The nanobody covered a mixed surface on a VRR-NUC domain-containing protein from Acetobacteraceae: an exposed loop, a short strand, and neighbouring helices bearing both charged and nonpolar side chains.

Target sequence: MMMRRHRPIQQRESALHTHIWEALQTLLPSDCLAWSVENNNLGPIRGKSHVARGCIAGVPDLHILYRGRLLLIELKIPTGRLTPKQQEFLANARHCGAPTAVCRSLEDVVAFLKEQGVRLKGAL

Starting nanobody sequence: QVQLVESGGGLVQPGGRLRLSCAASGFTFSKFPFQWYRQSPGTERELVAAISRDGDETDYGDSVKGRFTISRDNAKTTVYLEMNSLKPEDTATYYCSAESRTDFYWGRGTQVTVSS

Backbone model:
């Protein structure tokens, strides 16, 4: 019987996600609405039910609504890479006009938000 | 335009060594992480090694850990894969890839064949 193991990459990505989310609570101005998206690992039966209701693999970790635009951020550790599903989703989102980024640090997230015109609180 | 050109592949005996190079151009090399992937016919492309944009972090596939070493030289805009203790199972086409903020780039690949 194979026991489920917690991979170091997933632990580090979760820690990065938490760190960035906590920082965003301080940095985001009131005209940004942010939330996280988490995929459930429910196995084949529940996974098929989620797909039937429109859940899509590869959806980015962070979403930020800013002045009617949806900003999409995928978080990765420094050596992390996009899966094929993540690459496909980001390409489709960009085709639809949503700004997207792959960010590997808080500095990356801050740079992306500034590029989009977000006036962050504090000195970053 | 972005170009990734792999070299250094070839035929080698089990237990042998090879060094792959990936010459990169058309973008600011130091701002991008790089990866090596490999693929044998009839299989899915498999991550071999990854290196952060600063070169201070690396990661490896389980089957190559301890035998392969990824490195980068920002002055030469080149990524390397040192392959030691090669096994017939390492036979594959090896691809270099770079991930920009918005795009994912691949080289054309170089063939590595390890014959027993």
């Amino acid at each position: 019987m194979m026991m489920r193991r917690h991979r170091p990459i997933q632990q580090r990505e979760s820690a990065l996600h938490t760190h960035i989310w906590e920082a965003l609570q301080t940095l985001l101005p009131s005209d940004c609405l942010a939330w996280s998206v988490e995929n459930n690992n429910l196995g084949p039966i529940r996974g098929k039910s989620h797909v039937a209701r429109g859940c899509i693999a590869g959806v980015p970790d962070l979403h930020i609504l800013y002045r009617g635009r949806l900003l999409l951020i995928e978080l990765k550790i420094p050596t992390g890479r996009l899966t094929p599903k993540q690459q496909e989703f980001l390409a489709n989102a960009r085709h639809c006009g949503a700004p997207t980024a792959v960010c590997r640090s808080l500095e990356d997230v801050v740079a992306f938000l500034k590029e989009q015109g977000v006036r962050l609180k504090g000195a970053l | 335009q972005v170009q990734l050109v792999e070299s250094g592949g070839g035929l080698v005996q089990p237990g042998g060594r090879l060094r792959l190079s990936c010459a990169a151009s058309g973008f600011t090399f130091s701002k991008f992480p790089f990866q090596w992937y490999r693929q044998s016919p009839g299989t899915e492309r498999e991550l071999v090694a990854a290196i952060s944009r600063d070169g201070d972090e690396t990661d490896y596939g389980d089957s190559v850990k301890g035998r392969f070493t990824i490195s980068r030289d920002n002055a030469k805009t080149t990524v390397y894969l040192e392959m030691n203790s090669l096994k017939p199972e390492d036979t594959a086409t090896y691809y270099c890839s770079a991930e920009s903020r918005t795009d994912f780039y691949w080289g054309r690949g170089t063939q590595v064949t390890v014959s027993s």

All structures were predicted, and every verdict on binding came from computing their interfaces, with nothing measured. Residues were numbered sequentially along each chain, without an antibody numbering scheme.

In the starting model, the nanobody's CDR2 met target Pro78 and formed salt bridges with Arg12 and Asp108. Its framework lay against target Arg81, while CDR3 reached Leu82, Arg94, Ala101, Arg104 and Glu115. This sequence served as the first working design, the standard against which each candidate was judged until one surpassed it.

The first candidate combined R53Y and F104Y and was predicted to impair binding severely. Binder Arg53 had formed a salt bridge with target Asp108, and binder Phe104 had grazed target Gln87. The variant could not be placed reliably on the target. Loss of the charge pair was a plausible cause, but the two replacements were not separated, and neither was kept.

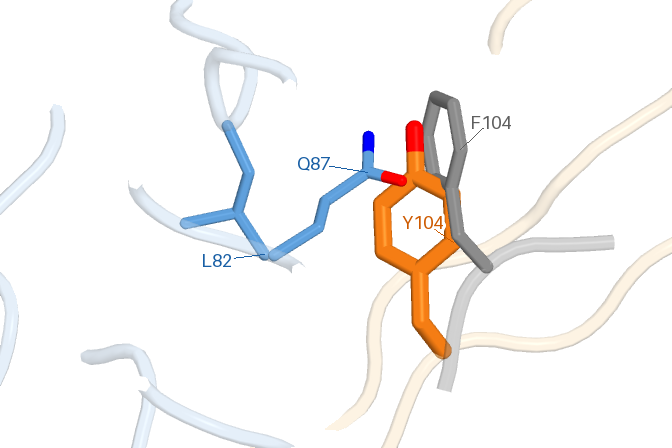
F104Y is shown near target Leu82 and Gln87, with the old side chain in gray, the new one in orange and target residues in blue. Each close-up shows one of several predicted models, with close polar atoms joined by dashes; only those that persist from model to model count as bonds in the text.

With P33G in CDR1, the modelled interaction got stronger. Proline had rested against target Arg104, whereas glycine made no lasting contact. Elsewhere, binder Arg101 gained packing against target Cys103 and Asp108, so removing the rigid ring may have let CDR3 settle differently. This candidate became the working design.

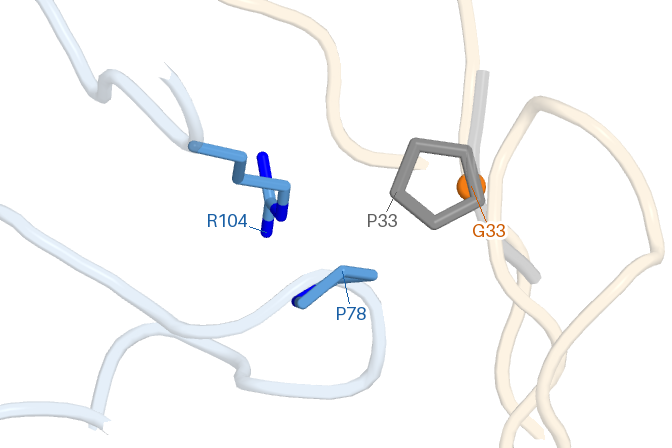
P33G is shown with target Pro78 and Arg104.

The CDR3 pair S100G and T102Y was predicted to boost binding. Binder position 100 made only marginal contact before and after. Tyr102 kept threonine's backbone hydrogen bond to target Arg94, packed against target Ala101, Phe112 and Glu115, and hydrogen-bonded to that glutamate. An aromatic ring with a polar tip seemed well suited to this partly nonpolar, partly acidic patch. Binder Arg101 also gained a salt bridge to target Asp108 while leaving Cys103. Both replacements were carried forward.

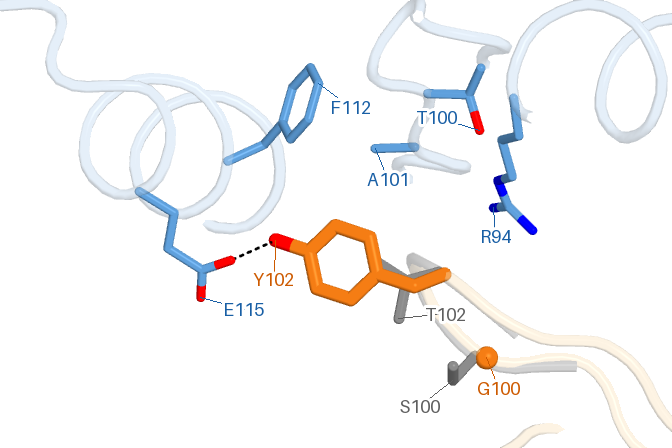
T102Y and S100G are shown with target Arg94, Ala101, Phe112 and Glu115.

S52I in CDR2 was predicted to be highly damaging. The small serine had sat against target Pro78, and with isoleucine no dependable binding arrangement emerged. There was probably too little room for a branched side chain, and serine stayed.

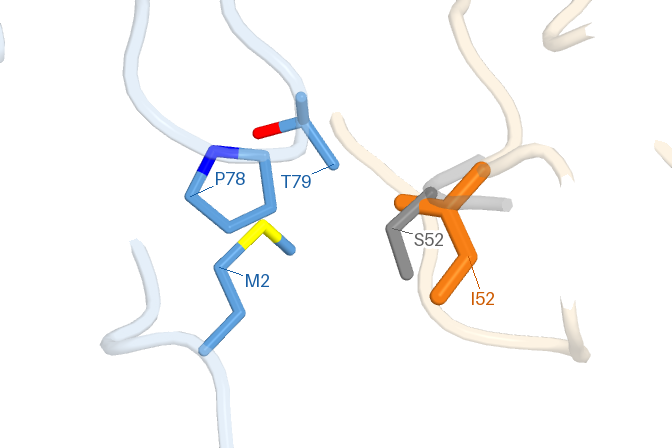
S52I is shown beside target Pro78 and Thr79.

S97G in CDR3 was predicted to be tolerated, with binding essentially unchanged. Neither residue held a consistent contact with the target, which fitted the neutral result. The working design retained Ser97.

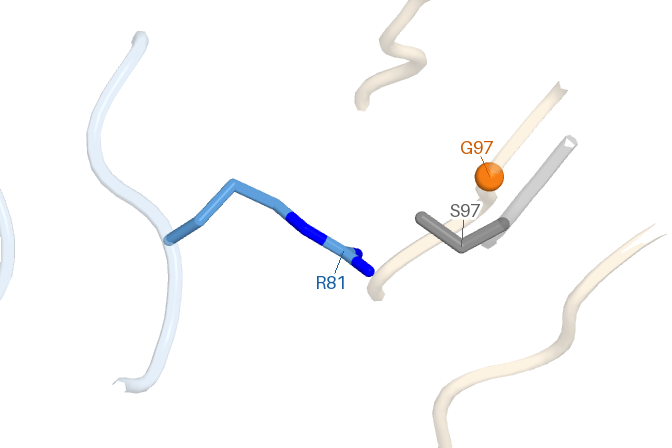
S97G is shown with target Arg81.

F104S likewise left the modelled interaction about as strong as before. Phenylalanine by now packed against target Leu82 and Gln87, and serine substituted a hydrogen bond to Gln87. Among other shifts, binder Asp59 gained polar contacts with target Arg12 and Thr79, while binder Tyr37 lost its hydrogen bond to target Arg81. Gains and losses apparently balanced, and the replacement was not adopted.

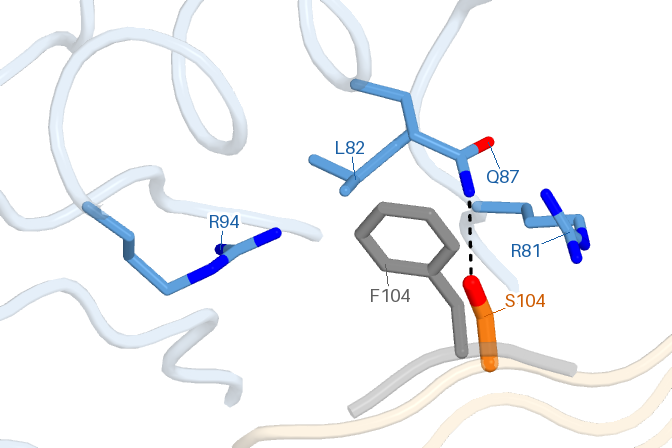
F104S is shown among target Arg81, Leu82, Gln87 and Arg94.

Together, S52W and D59Y were predicted to diminish binding sharply. Binder Ser52 had contacted target Pro78, and binder Asp59 had just reached target Ile9 and Thr79. With two large rings in their place, the model found no trustworthy fit. Crowding at position 52 would agree with the isoleucine result, although Tyr59 could also have contributed. Both were discarded.

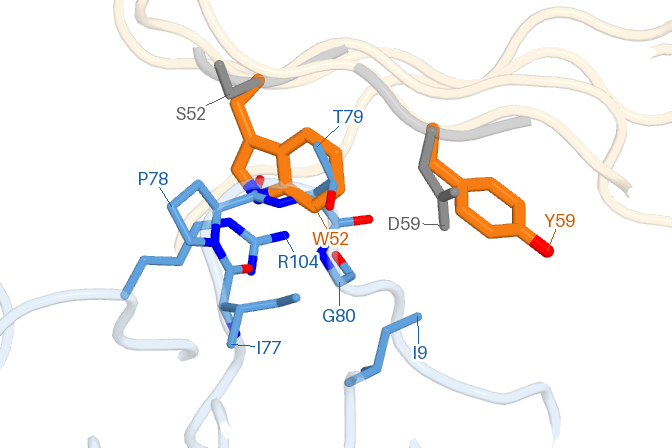
S52W and D59Y are shown laid onto the earlier design's pose, near target Ile9, Pro78 and Thr79.

Q35F in CDR1 was predicted to be advantageous. Glutamine had packed only against target Arg81, whereas phenylalanine covered Gly80 as well. Glycine leaves the backbone exposed, and a flat ring can lie against both that surface and an arginine side chain. This appeared to outweigh the loss of the hydrogen bond from binder Tyr37 to target Arg81. Phe35 entered the working design.

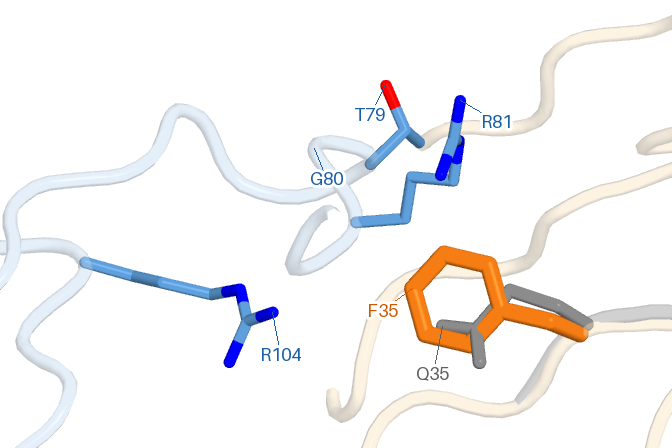
Q35F is shown with target Thr79, Gly80, Arg81 and Arg104.

With R101K and Y102K, the modelled interaction got weaker. Binder Lys101 preserved a backbone-to-backbone hydrogen bond with target Val102, but exchanged the salt bridge to Asp108 for a hydrogen bond to its backbone. Binder Lys102 paired with target Glu115 yet lost tyrosine's packing, and the salt bridge from binder Asp103 to target Arg94 disappeared. The new charge pair seemed insufficient compensation, and the candidate was set aside.

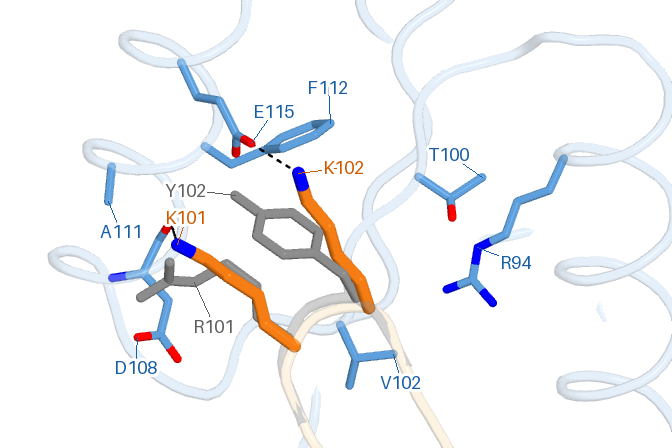
R101K and Y102K are shown with target Arg94, Val102, Asp108, Phe112 and Glu115.

The candidate carrying F35L and E57I was predicted to impair binding greatly. Binder Leu35 still touched target Arg81 but no longer Gly80. Binder Ile57 packed against target Pro78 and Thr79 but could not reproduce glutamate's salt bridge to Arg12. Binder Asp59 took up that arginine, while binder Asp103 lost its pairing with target Arg94. Either replacement might have caused the decline, and neither was retained.

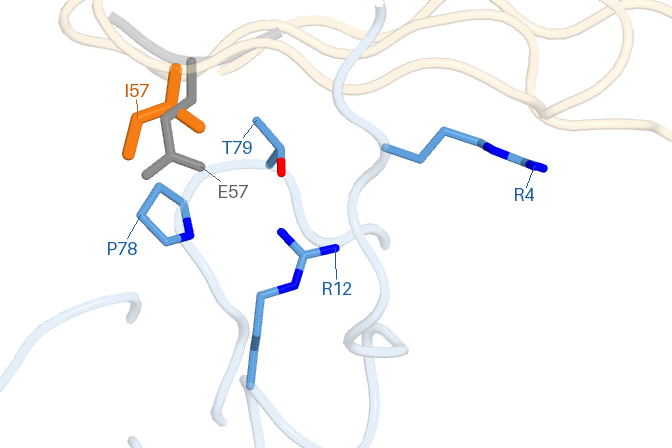
E57I is shown with target Arg4, Arg12, Pro78 and Thr79.

R101M was predicted to improve binding. Methionine kept the backbone hydrogen bond with target Val102 and packed against Asp108 in place of the salt bridge. A flexible, uncharged chain may have been less costly to shield from water. However, several contacts elsewhere were lost, including that between binder Asp103 and target Arg94, so contacts alone did not explain the gain. Met101 was carried forward.

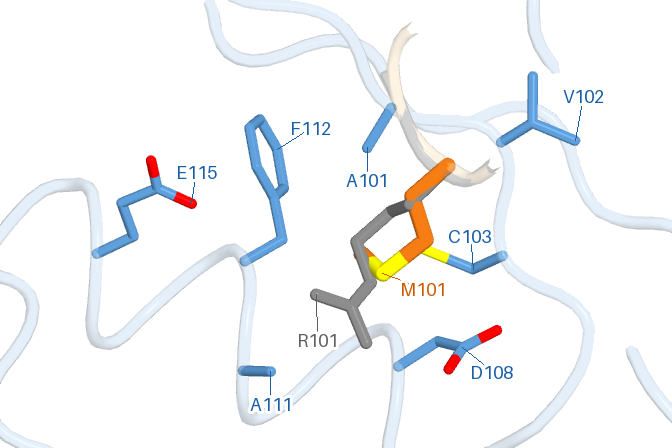
R101M is shown with target Val102, Cys103, Asp108 and Phe112.

F104P was predicted to be damaging. Phenylalanine had lain against target Leu82 and Gln87, but proline only brushed Gln87. Despite new polar contacts elsewhere, binder Tyr102 lost its hold on target Arg94 and Phe112, and binder Glu99 its packing against target Leu82. Since serine had been tolerated here, proline's constrained backbone was a likelier cause than the missing aromatic ring. Phe104 remained.

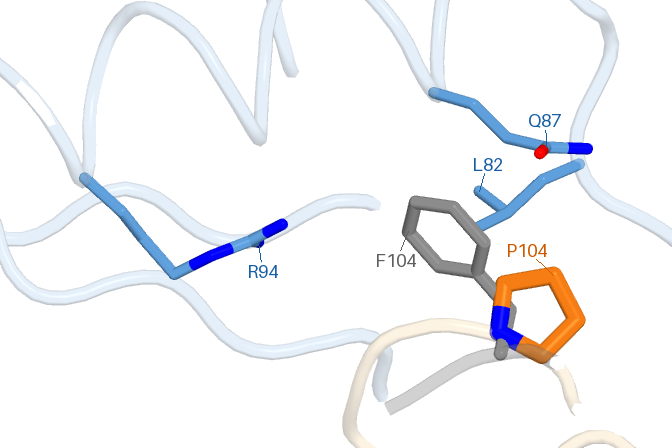
F104P is shown with target Leu82, Gln87 and Arg94.

Y102T, a return to the starting residue, was predicted to diminish binding. Threonine only skimmed target Arg94 and Thr100, giving up the packing against Ala101 and Phe112 and the hydrogen bonds to Arg94 and Glu115. Because binder Gly100 stayed in place, this candidate isolated the value of the tyrosine, which was kept.

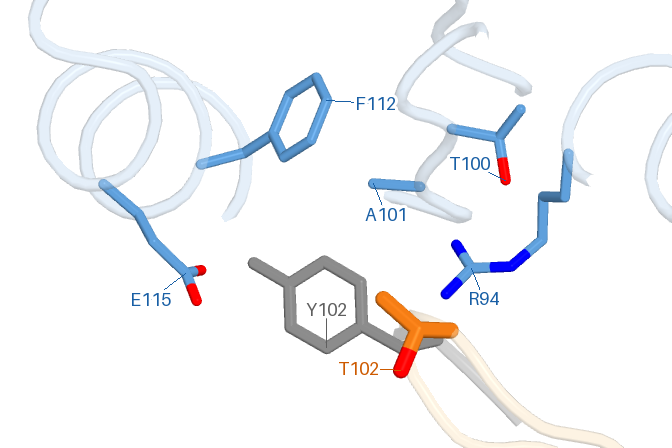
Y102T is shown with target Arg94, Thr100, Ala101, Phe112 and Glu115.

Y102V also made the modelled interaction weaker. Valine lost the same contacts and, like threonine, made only glancing contact with target Arg94 and Thr100. Nonpolar character apparently could not substitute for tyrosine's reach, and the working design was unchanged.

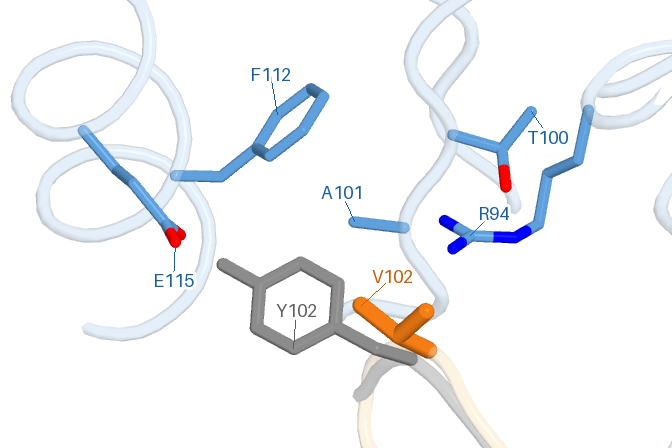
Y102V is shown near target Arg94, Thr100, Ala101, Phe112 and Glu115.

Combining F35Q with M101I was predicted to be strongly damaging. Binder Phe35 had spanned target Thr79, Gly80 and Arg81, whereas glutamine reached only Arg81, and binder Ala50 lost contact with target Thr79. Binder Ile101 maintained methionine's contacts and added target Ala101. The reduced loop coverage matched the earlier preference for phenylalanine, but a penalty from isoleucine's branching could not be excluded. Both replacements were dropped.

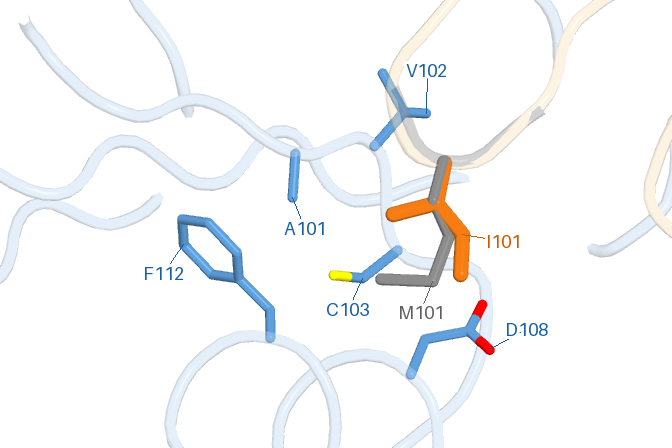
M101I is shown with target Ala101, Val102, Cys103, Asp108 and Phe112.

R53G was predicted to impair binding. Arginine's salt bridge to target Asp108 vanished, and glycine offered no persistent contact in return. This single replacement suggested that the charge pair was useful, and binder Arg53 was retained.

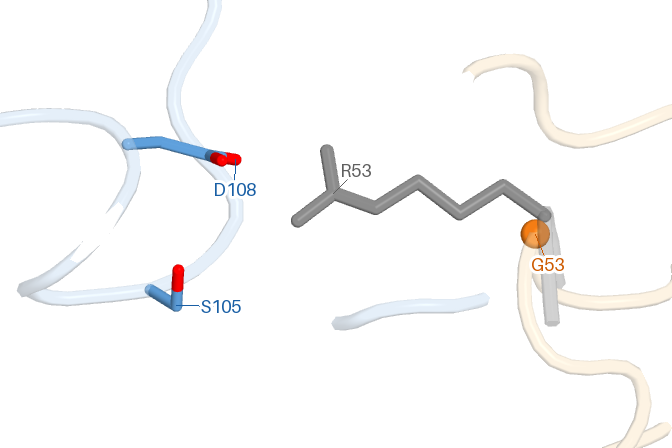
R53G is shown with target Ser105 and Asp108.

The best design overall carried P33G, Q35F, S100G, R101M and T102Y. Its interface was modelled with confidence, and it was predicted to bind far better than the starting nanobody.

Final nanobody sequence: QVQLVESGGGLVQPGGRLRLSCAASGFTFSKFGFFWYRQSPGTERELVAAISRDGDETDYGDSVKGRFTISRDNAKTTVYLEMNSLKPEDTATYYCSAEGMYDFYWGRGTQVTVSS

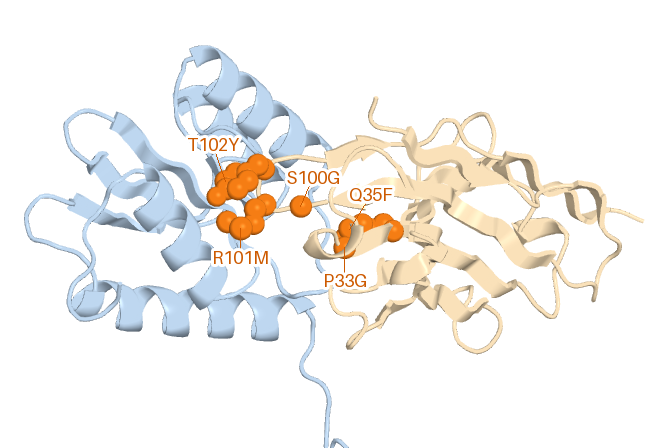
The whole final complex is shown with the target in pale blue, the binder in pale orange and the side chains that differ from the start as orange spheres.

Taken together, the predictions favored two aromatic anchors on the binder: Phe35 across the target loop from Thr79 to Arg81, and Tyr102 against target Ala101 and Phe112, with a hydrogen bond to Glu115. At binder position 101, where the backbone paired with target Val102, they preferred methionine to arginine, and at position 33 glycine to proline. The favored interface also kept salt bridges from binder Arg53, Glu57 and Glu99 to target Asp108, Arg12 and Arg104, respectively, although only Arg53 was tested alone. The predictions argued against bulk at binder position 52, proline at 104, short side chains at 102 and removal of the arginine at 53.